# Substitutions in a minibinder against a Burkholderia GNAT acetyltransferase

The target is a GNAT family N-acetyltransferase from Burkholderia stagnalis.

Target sequence: MLKRDEDACTLPGDHAPTTIHLAVQDRERIVAIASLCEDRPEGSAPGLRAWRLRGMAVHASARGLGFGRLLVHLCLRHAQARDAELVWCTARESAHGFYEKLGFAADPQTLTMSSRPDLNFYLMRHSFA

Starting binder: MSEDEKLEKLLKEYKKKGIVVEMALSKDGLRQIPIKDDKDLPKNPEAAKKLRKIVRKARKEFQ

A model of the two together, with the target as the first chain:
């Protein structure tokens, strides 16, 4: 079976009608991206108004310049304007502090993914007041 | 200063440096941020497709 490059990079929810995709453009170059889709964590109440932050990435040459923080803030504002109760993501352990500084709280139990058993992940949650 | 005011100030500073953020709703349209109201997004499905493709390509290329 052949797999196209764009199919290999597709994430769940990319084409859902309410999903947004964000890109930071520095002049002519894309330097940071994120996507935000309506999705609730496993085991949550069926009516929970939740959005999942996915595909957050900052180009290596542009890290440390605030672009990740910028994208998270825009996603939180977007979700809040739509009466979201929760924004969440599954974050690598190395990104835990980044999200914590932005007001996310980690579930106490780390997660492992079958695709990356060498890494610990946190489910990170931002609840709106 | 509110978080919204801090964000708007940052976006204005970035724009002076040539840094802009584009947002696409999956099926509707594309806009640059900041704008006054994200509910005014013009419908442009082809532009939204292009941004989705750009985002997917960047997912592959970024570390």
């Amino acid at each position: 079976m052949l797999k196209r490059d764009e199919d290999a990079c597709t994430l769940p929810g990319d084409h859902a009608p309410t999903t947004i995709h964000l890109a930071v453009q520095d002049r002519e170059r894309i330097v940071a991206i994120a996507s935000l889709c309506e999705d609730r964590p496993e085991g949550s109440a069926p009516g929970l108004r939740a959005w999942r932050l996915r595909g957050m990435a900052v180009h290596a040459s542009a890290r440390g310049l605030g672009f990740g923080r910028l994208l998270v803030h825009l996603c939180l504002r977007h979700a809040q304007a739509r009466d979201a109760e929760l924004v969440w993501c599954t974050a690598r352990e190395s990104a835990h502090g980044f999200y914590e500084k932005l007001g996310f709280a980690a579930d106490p139990q780390t997660l492992t993914m079958s695709s990356r058993p060498d890494l610990n992940f946190y489910l990170m949650r931002h609840s709106f007041a | 200063m509110s978080e919204d005011e801090k964000l708007e100030k940052l976006l204005k500073e970035y724009k002076k440096k040539g840094i802009v953020v584009e947002m696409a709703l999956s099926k509707d349209g594309l806009r640059q941020i900041p704008i006054k109201d994200d509910k005014d997004l013009p419908k442009n499905p082809e532009a939204a497709k292009k941004l989705r493709k750009i985002v997917r390509k960047a997912r592959k290329e970024f570390q």

All structures and binding outcomes here are computed, and none comes from a measurement.

## E3D, L7M and F62L

This mutant is predicted to bind worse than the starting design, our first baseline. In the binder's first helix, E3 grazes target H73 and L7 rests against target H73 and L74. F62, in the second helix, lies across target I30, V31, A32, A57, V58 and H59, a patch that leucine may be too small to cover. The mutant has no reliable modelled pose, so its contacts are unknown.

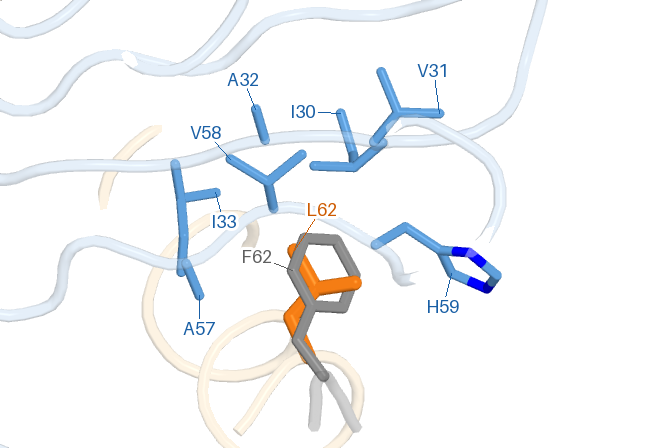
F62L beside target I30–I33 and A57–H59, with the old side chain gray, the new one orange and target residues blue. These views use one predicted model apiece and draw its polar contacts as dashes; some don't hold up in repeat predictions, and the text doesn't count them.

## E3D, G18D, V55I and F62L

The combination scores below the baseline and yields no trustworthy pose. Binder G18 hydrogen-bonds through its backbone to target R27, and aspartate may restrict that loop. V55I adds bulk against target I33. E3D and F62L recur, so either could contribute.

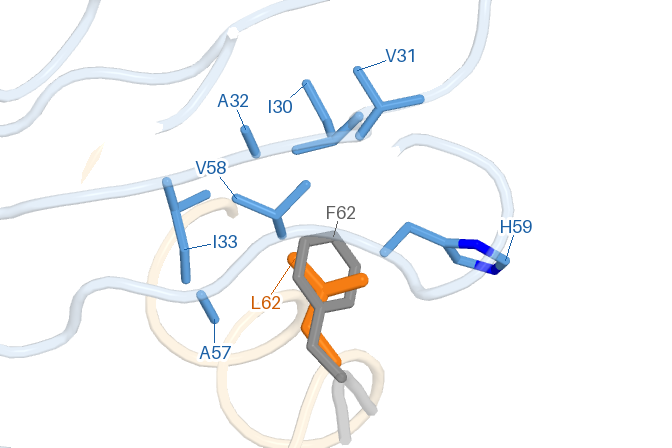
F62L with target I30–I33 and A57–H59.

## D4N, L10V and V21T

Together these substitutions are predicted to be deleterious, and the binder's placement becomes uncertain. Binder D4 only brushes target R77, as L10 does target R69 and L70. V21, on the binder's first strand, meets target L70 and L74, where threonine's hydroxyl may be poorly accommodated.

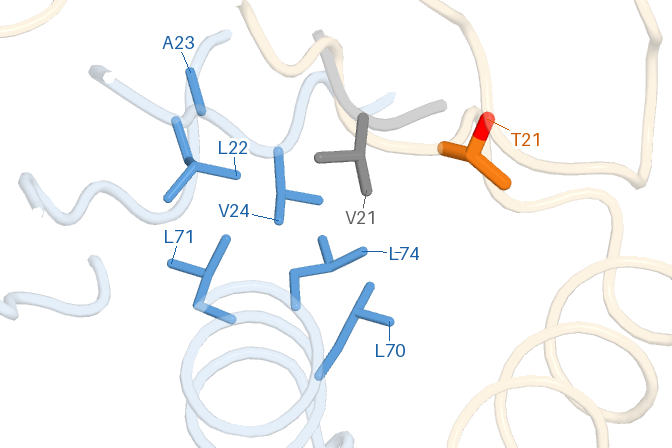
V21T among target L22, A23, V24, L70, L71 and L74.

## I19V, D38R, V55Q and A58I

This mutant is expected to be a weaker binder, with no dependable pose. I19V shortens a side chain lying against target D26 and F67, while D38R reverses the charge that pairs with target R82. Binder V55 and A58 both touch target I33, which may tolerate neither a polar glutamine nor a bulkier isoleucine.

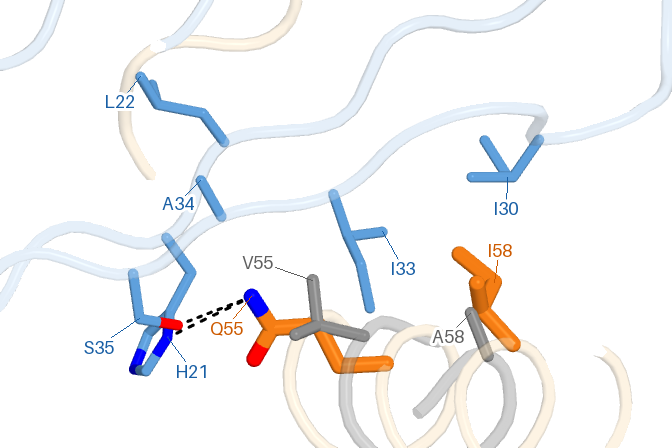
V55Q and A58I near target H21, L22, I30 and I33–S35.

## V21A and F62L

The pair scores below the baseline. Both remove hydrophobic bulk, V21A against target L70 and L74 and F62L over the patch around target V31 and V58. No convincing complex emerges, and the two effects cannot be separated.

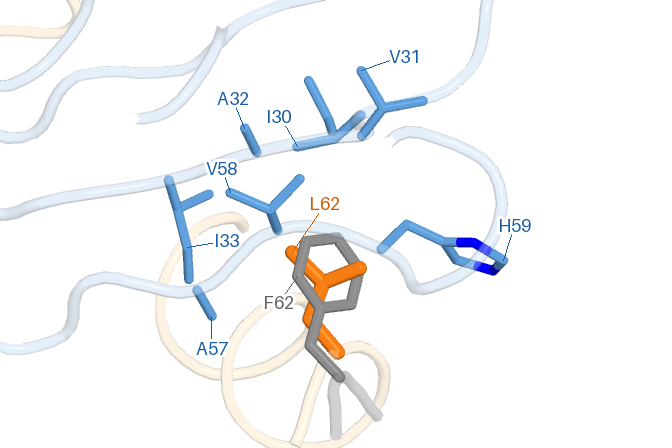
F62L facing target I30–I33 and A57–H59.

## D4K, M23L and D38Y

Predicted binding is worse with these substitutions, and the pose is unresolved. D4K brings a positive charge near target R77, and D38Y gives up the salt bridge to target R82, so electrostatics may be responsible. M23L is a milder change to a strand residue touching target I20 and L22.

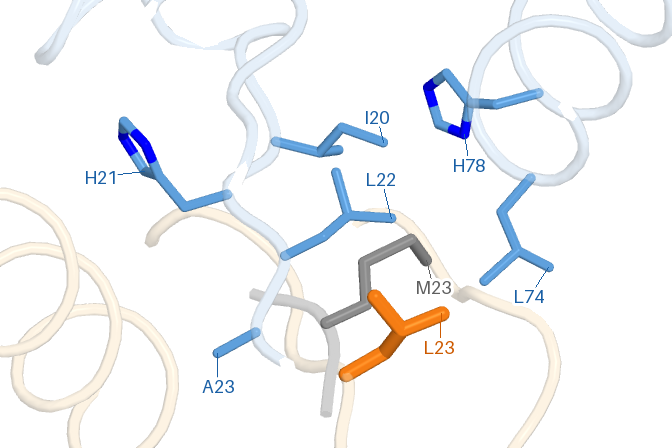
M23L beside target I20–A23, L74 and H78.

## L25R and L51V

This pair is predicted to be deleterious. Binder L25 sits against target I20, so arginine puts a charge on a hydrophobic contact. Binder L51, in the second helix, only skims target H21 and A23. L25R seems the likelier cause, though no reliable structure supports that inference.

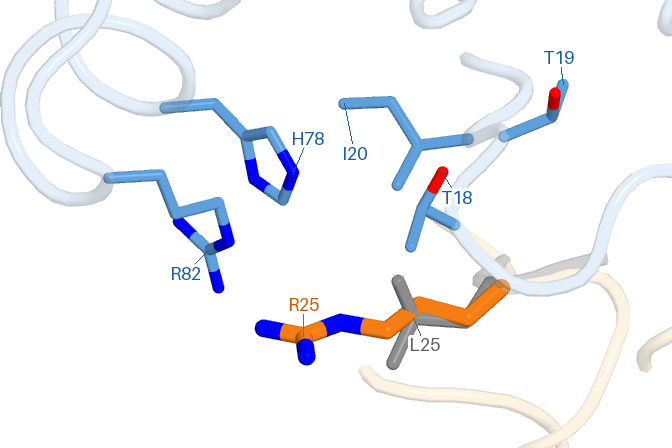
L25R near target T18–I20, H78 and R82.

## E8D, I19T and F62T

The mutant scores below the baseline and cannot be placed with confidence. Aspartate shortens the reach of binder E8 toward its salt-bridge partner, target R77. The threonines put small polar groups where binder I19 meets target F67 and where binder F62 covers its patch, plausibly weakening both contacts.

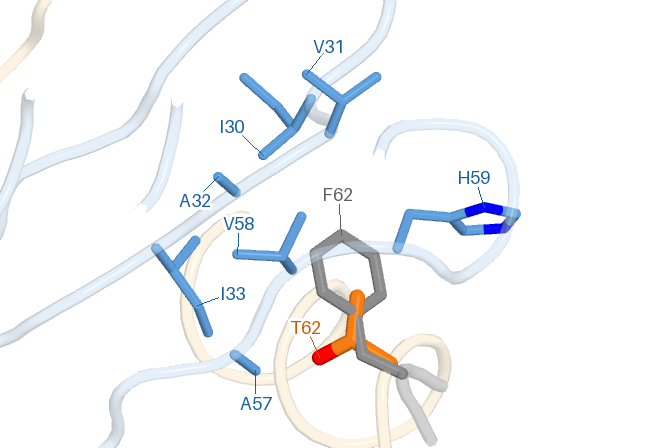
F62T with target I30–I33 and A57–H59.

## D4W, I19N, D38Q and F62L

A weaker binder is expected here, again without a credible pose. D4W and D38Q remove negative charges near target R77 and R82. I19N places an amide against the ring of target F67, and F62L removes the binder's ring from its patch. Any of these could matter.

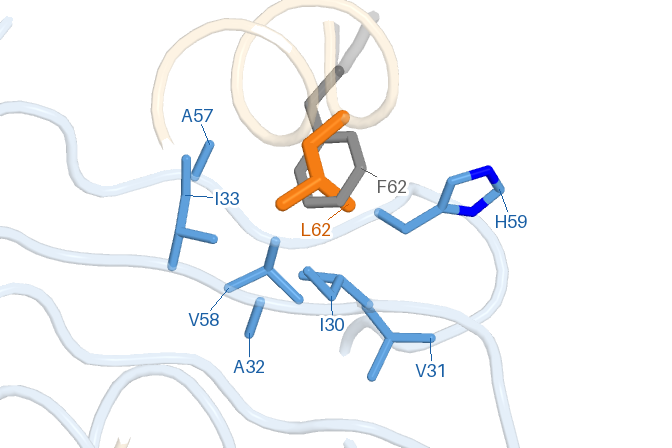
F62L against target I30–I33 and A57–H59.

## L11I, V20I, S26I and F62L

This set is predicted to bind worse and leaves the pose uncertain. L11I changes the branching against target L70, while V20I enlarges a residue whose backbone pairs with target Q25. Binder S26 hydrogen-bonds to the backbone of target D14, H15, A16 and T19, and isoleucine lacks its hydroxyl. With F62L also present, the cost of that loss is unclear.

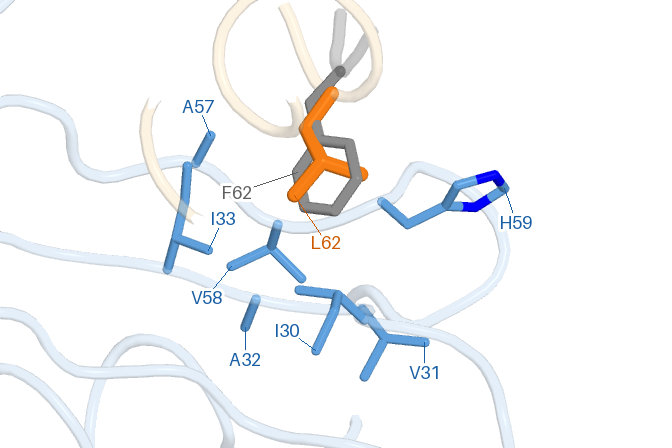
F62L next to target I30–I33 and A57–H59.

## E22L, M23L and S26P

These substitutions, all on the binder's first strand, are together predicted to be beneficial, and the mutant becomes the baseline. Binder L22 keeps the backbone hydrogen bond to target A23 and adds side-chain contact with target Q25. Binder L23 still touches target L22 but leaves target I20. P26 gives up serine's hydrogen bonds and instead nestles against target T18 and I20.

Elsewhere, binder V55 gains target H21, and binder R56 loses target C9. Nonpolar packing along the paired strands may outweigh the lost polar bonds, but no single substitution can be credited.

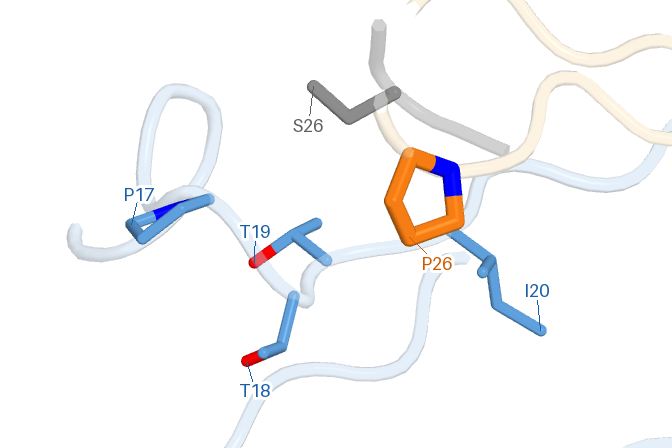
S26P beside target P17–I20, with the old binder laid onto the new pose.

## L7G, P26M and F62M

This mutant scores far below the new baseline, with no reliable pose. Glycine strips away the side chain that now meets target L70, H73 and R77, and may destabilize the first helix. Flexible methionines replace the binder's rings at P26, against target T18 and I20, and at F62, possibly loosening both contacts.

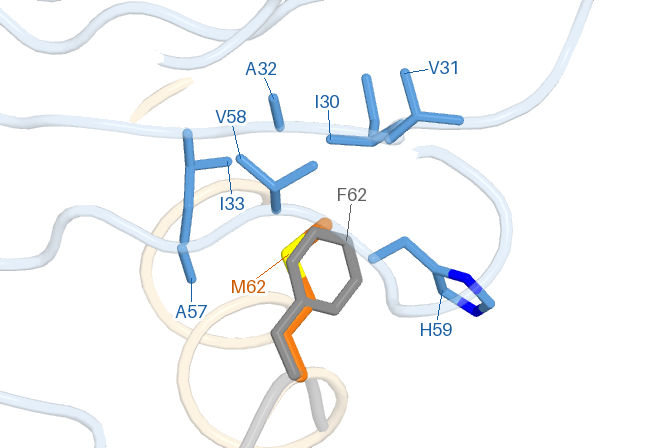
F62M with target I30–I33 and A57–H59.

## L30Y and E46K

The pair is predicted to bind better and is carried into the baseline. Binder position 30 lies in the second strand and position 46 in the second helix. Neither touches the target consistently before or after, so contacts do not explain the gain.

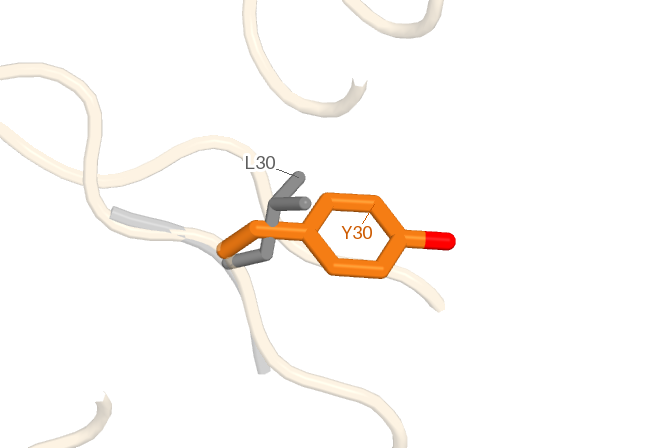
L30Y, with no target residue close enough to draw.

## V20L, D38E and I54G

This mutant is expected to be a weaker binder than the baseline. Binder L20 keeps the backbone bond to target Q25, and binder position 38 now has no lasting target contact as either acid. G54 retains only a trace of isoleucine's contact with target I30. Binder V21 also loses target L74, and binder V55 loses target H21. Reduced packing and a more flexible second helix are plausible causes.

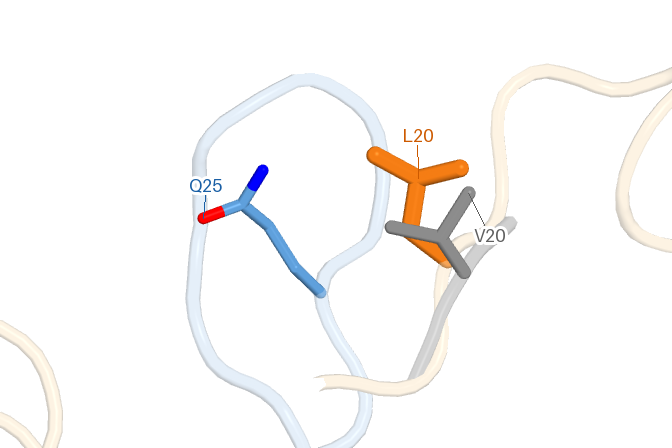
V20L beside target Q25.

## L11M, I19M, V21I and A58V

Predicted binding is far worse, and no dependable complex forms in the model. The methionines reshape contacts with target L70 (from position 11) and target D26 and F67 (from position 19). V21I adds bulk against target L70 and L74, as A58V does against target I33. All four remain hydrophobic, suggesting that shape matters at one or more of these sites.

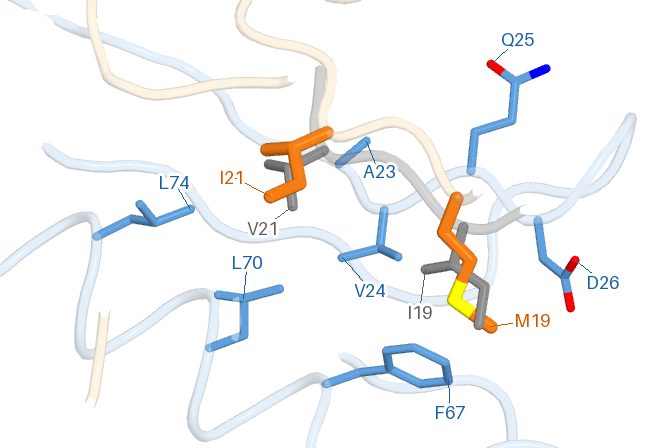
V21I and I19M among target A23–D26, F67, L70 and L74.

## L7I, V21A, K27E and L41I

This mutant scores above the baseline and replaces it. Binder L7 touches only target L70 in that baseline, whereas I7 reaches R69, L70 and H73. Binder A21 makes only glancing contact with target A23, V24, L70 and L74. The binder's loop positions 27 and 41 have no stable target contact before or after.

Binder Y14 gains a hydrogen bond to the backbone of target G66, and binder R56 now touches target D14. The first helix may be seated better, although no substitution is isolated. V21A also appears in the lower-scoring pair with F62L, so its value depends on context or is masked by its partners.

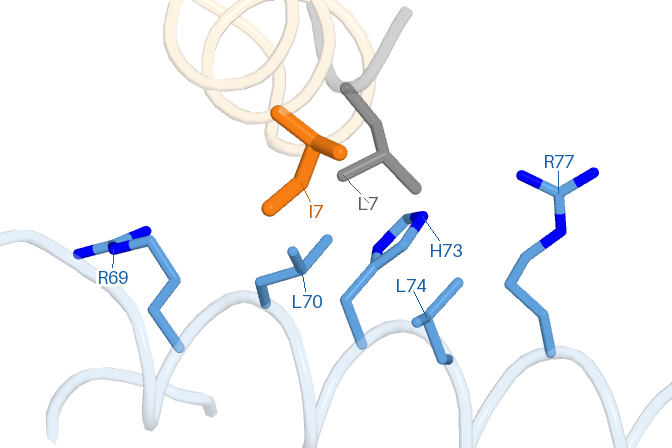
L7I with target R69, L70, H73, L74 and R77.

## The final design

The last mutant is the best overall, scoring far above the start with a confidently predicted interface. It carries L7I, V21A, E22L, M23L, S26P, K27E, L30Y, L41I and E46K.

Final binder: MSEDEKIEKLLKEYKKKGIVALLALPEDGYRQIPIKDDKDIPKNPKAAKKLRKIVRKARKEFQ

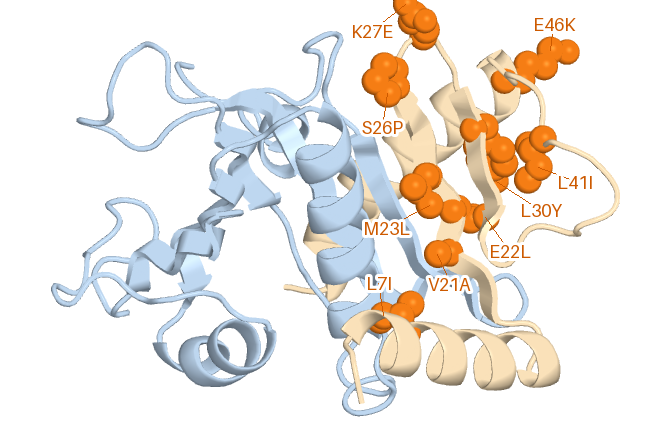
The final complex, with the target pale blue, the binder pale orange and side chains that differ from the start as orange spheres.

## What this target wants

The predictions favor a binder strand whose backbone at positions 20, 22 and 24 pairs with target Q25, A23 and H21. Nonpolar side chains line it: I19 against target F67, leucines at 22, 23 and 25, and P26 against target T18 and I20. Position 21 accepts valine or alanine, while mutants with threonine or isoleucine there score lower.

On the first helix, the favored design uses I7, L11 and Y14 to cover target L70, with the tyrosine also bonding to the backbone of target L65 and G66. Acidic residues at binder positions 3 and 4 pair with target R69 and R77.

On the second helix, the models support I54 against target I30, and compact V55 and A58 against target I33. Binder R59 pairs with target D14 and hydrogen-bonds to target C9 and S35. Binder F62 spans target I30–I33 and A57–H59. Every mutant replacing it scores lower, though always with other substitutions present.

With the same caveat, the predictions argue against glycine at binder positions 7 and 54, polar residues at 19, arginine at 25 and extra bulk at 58.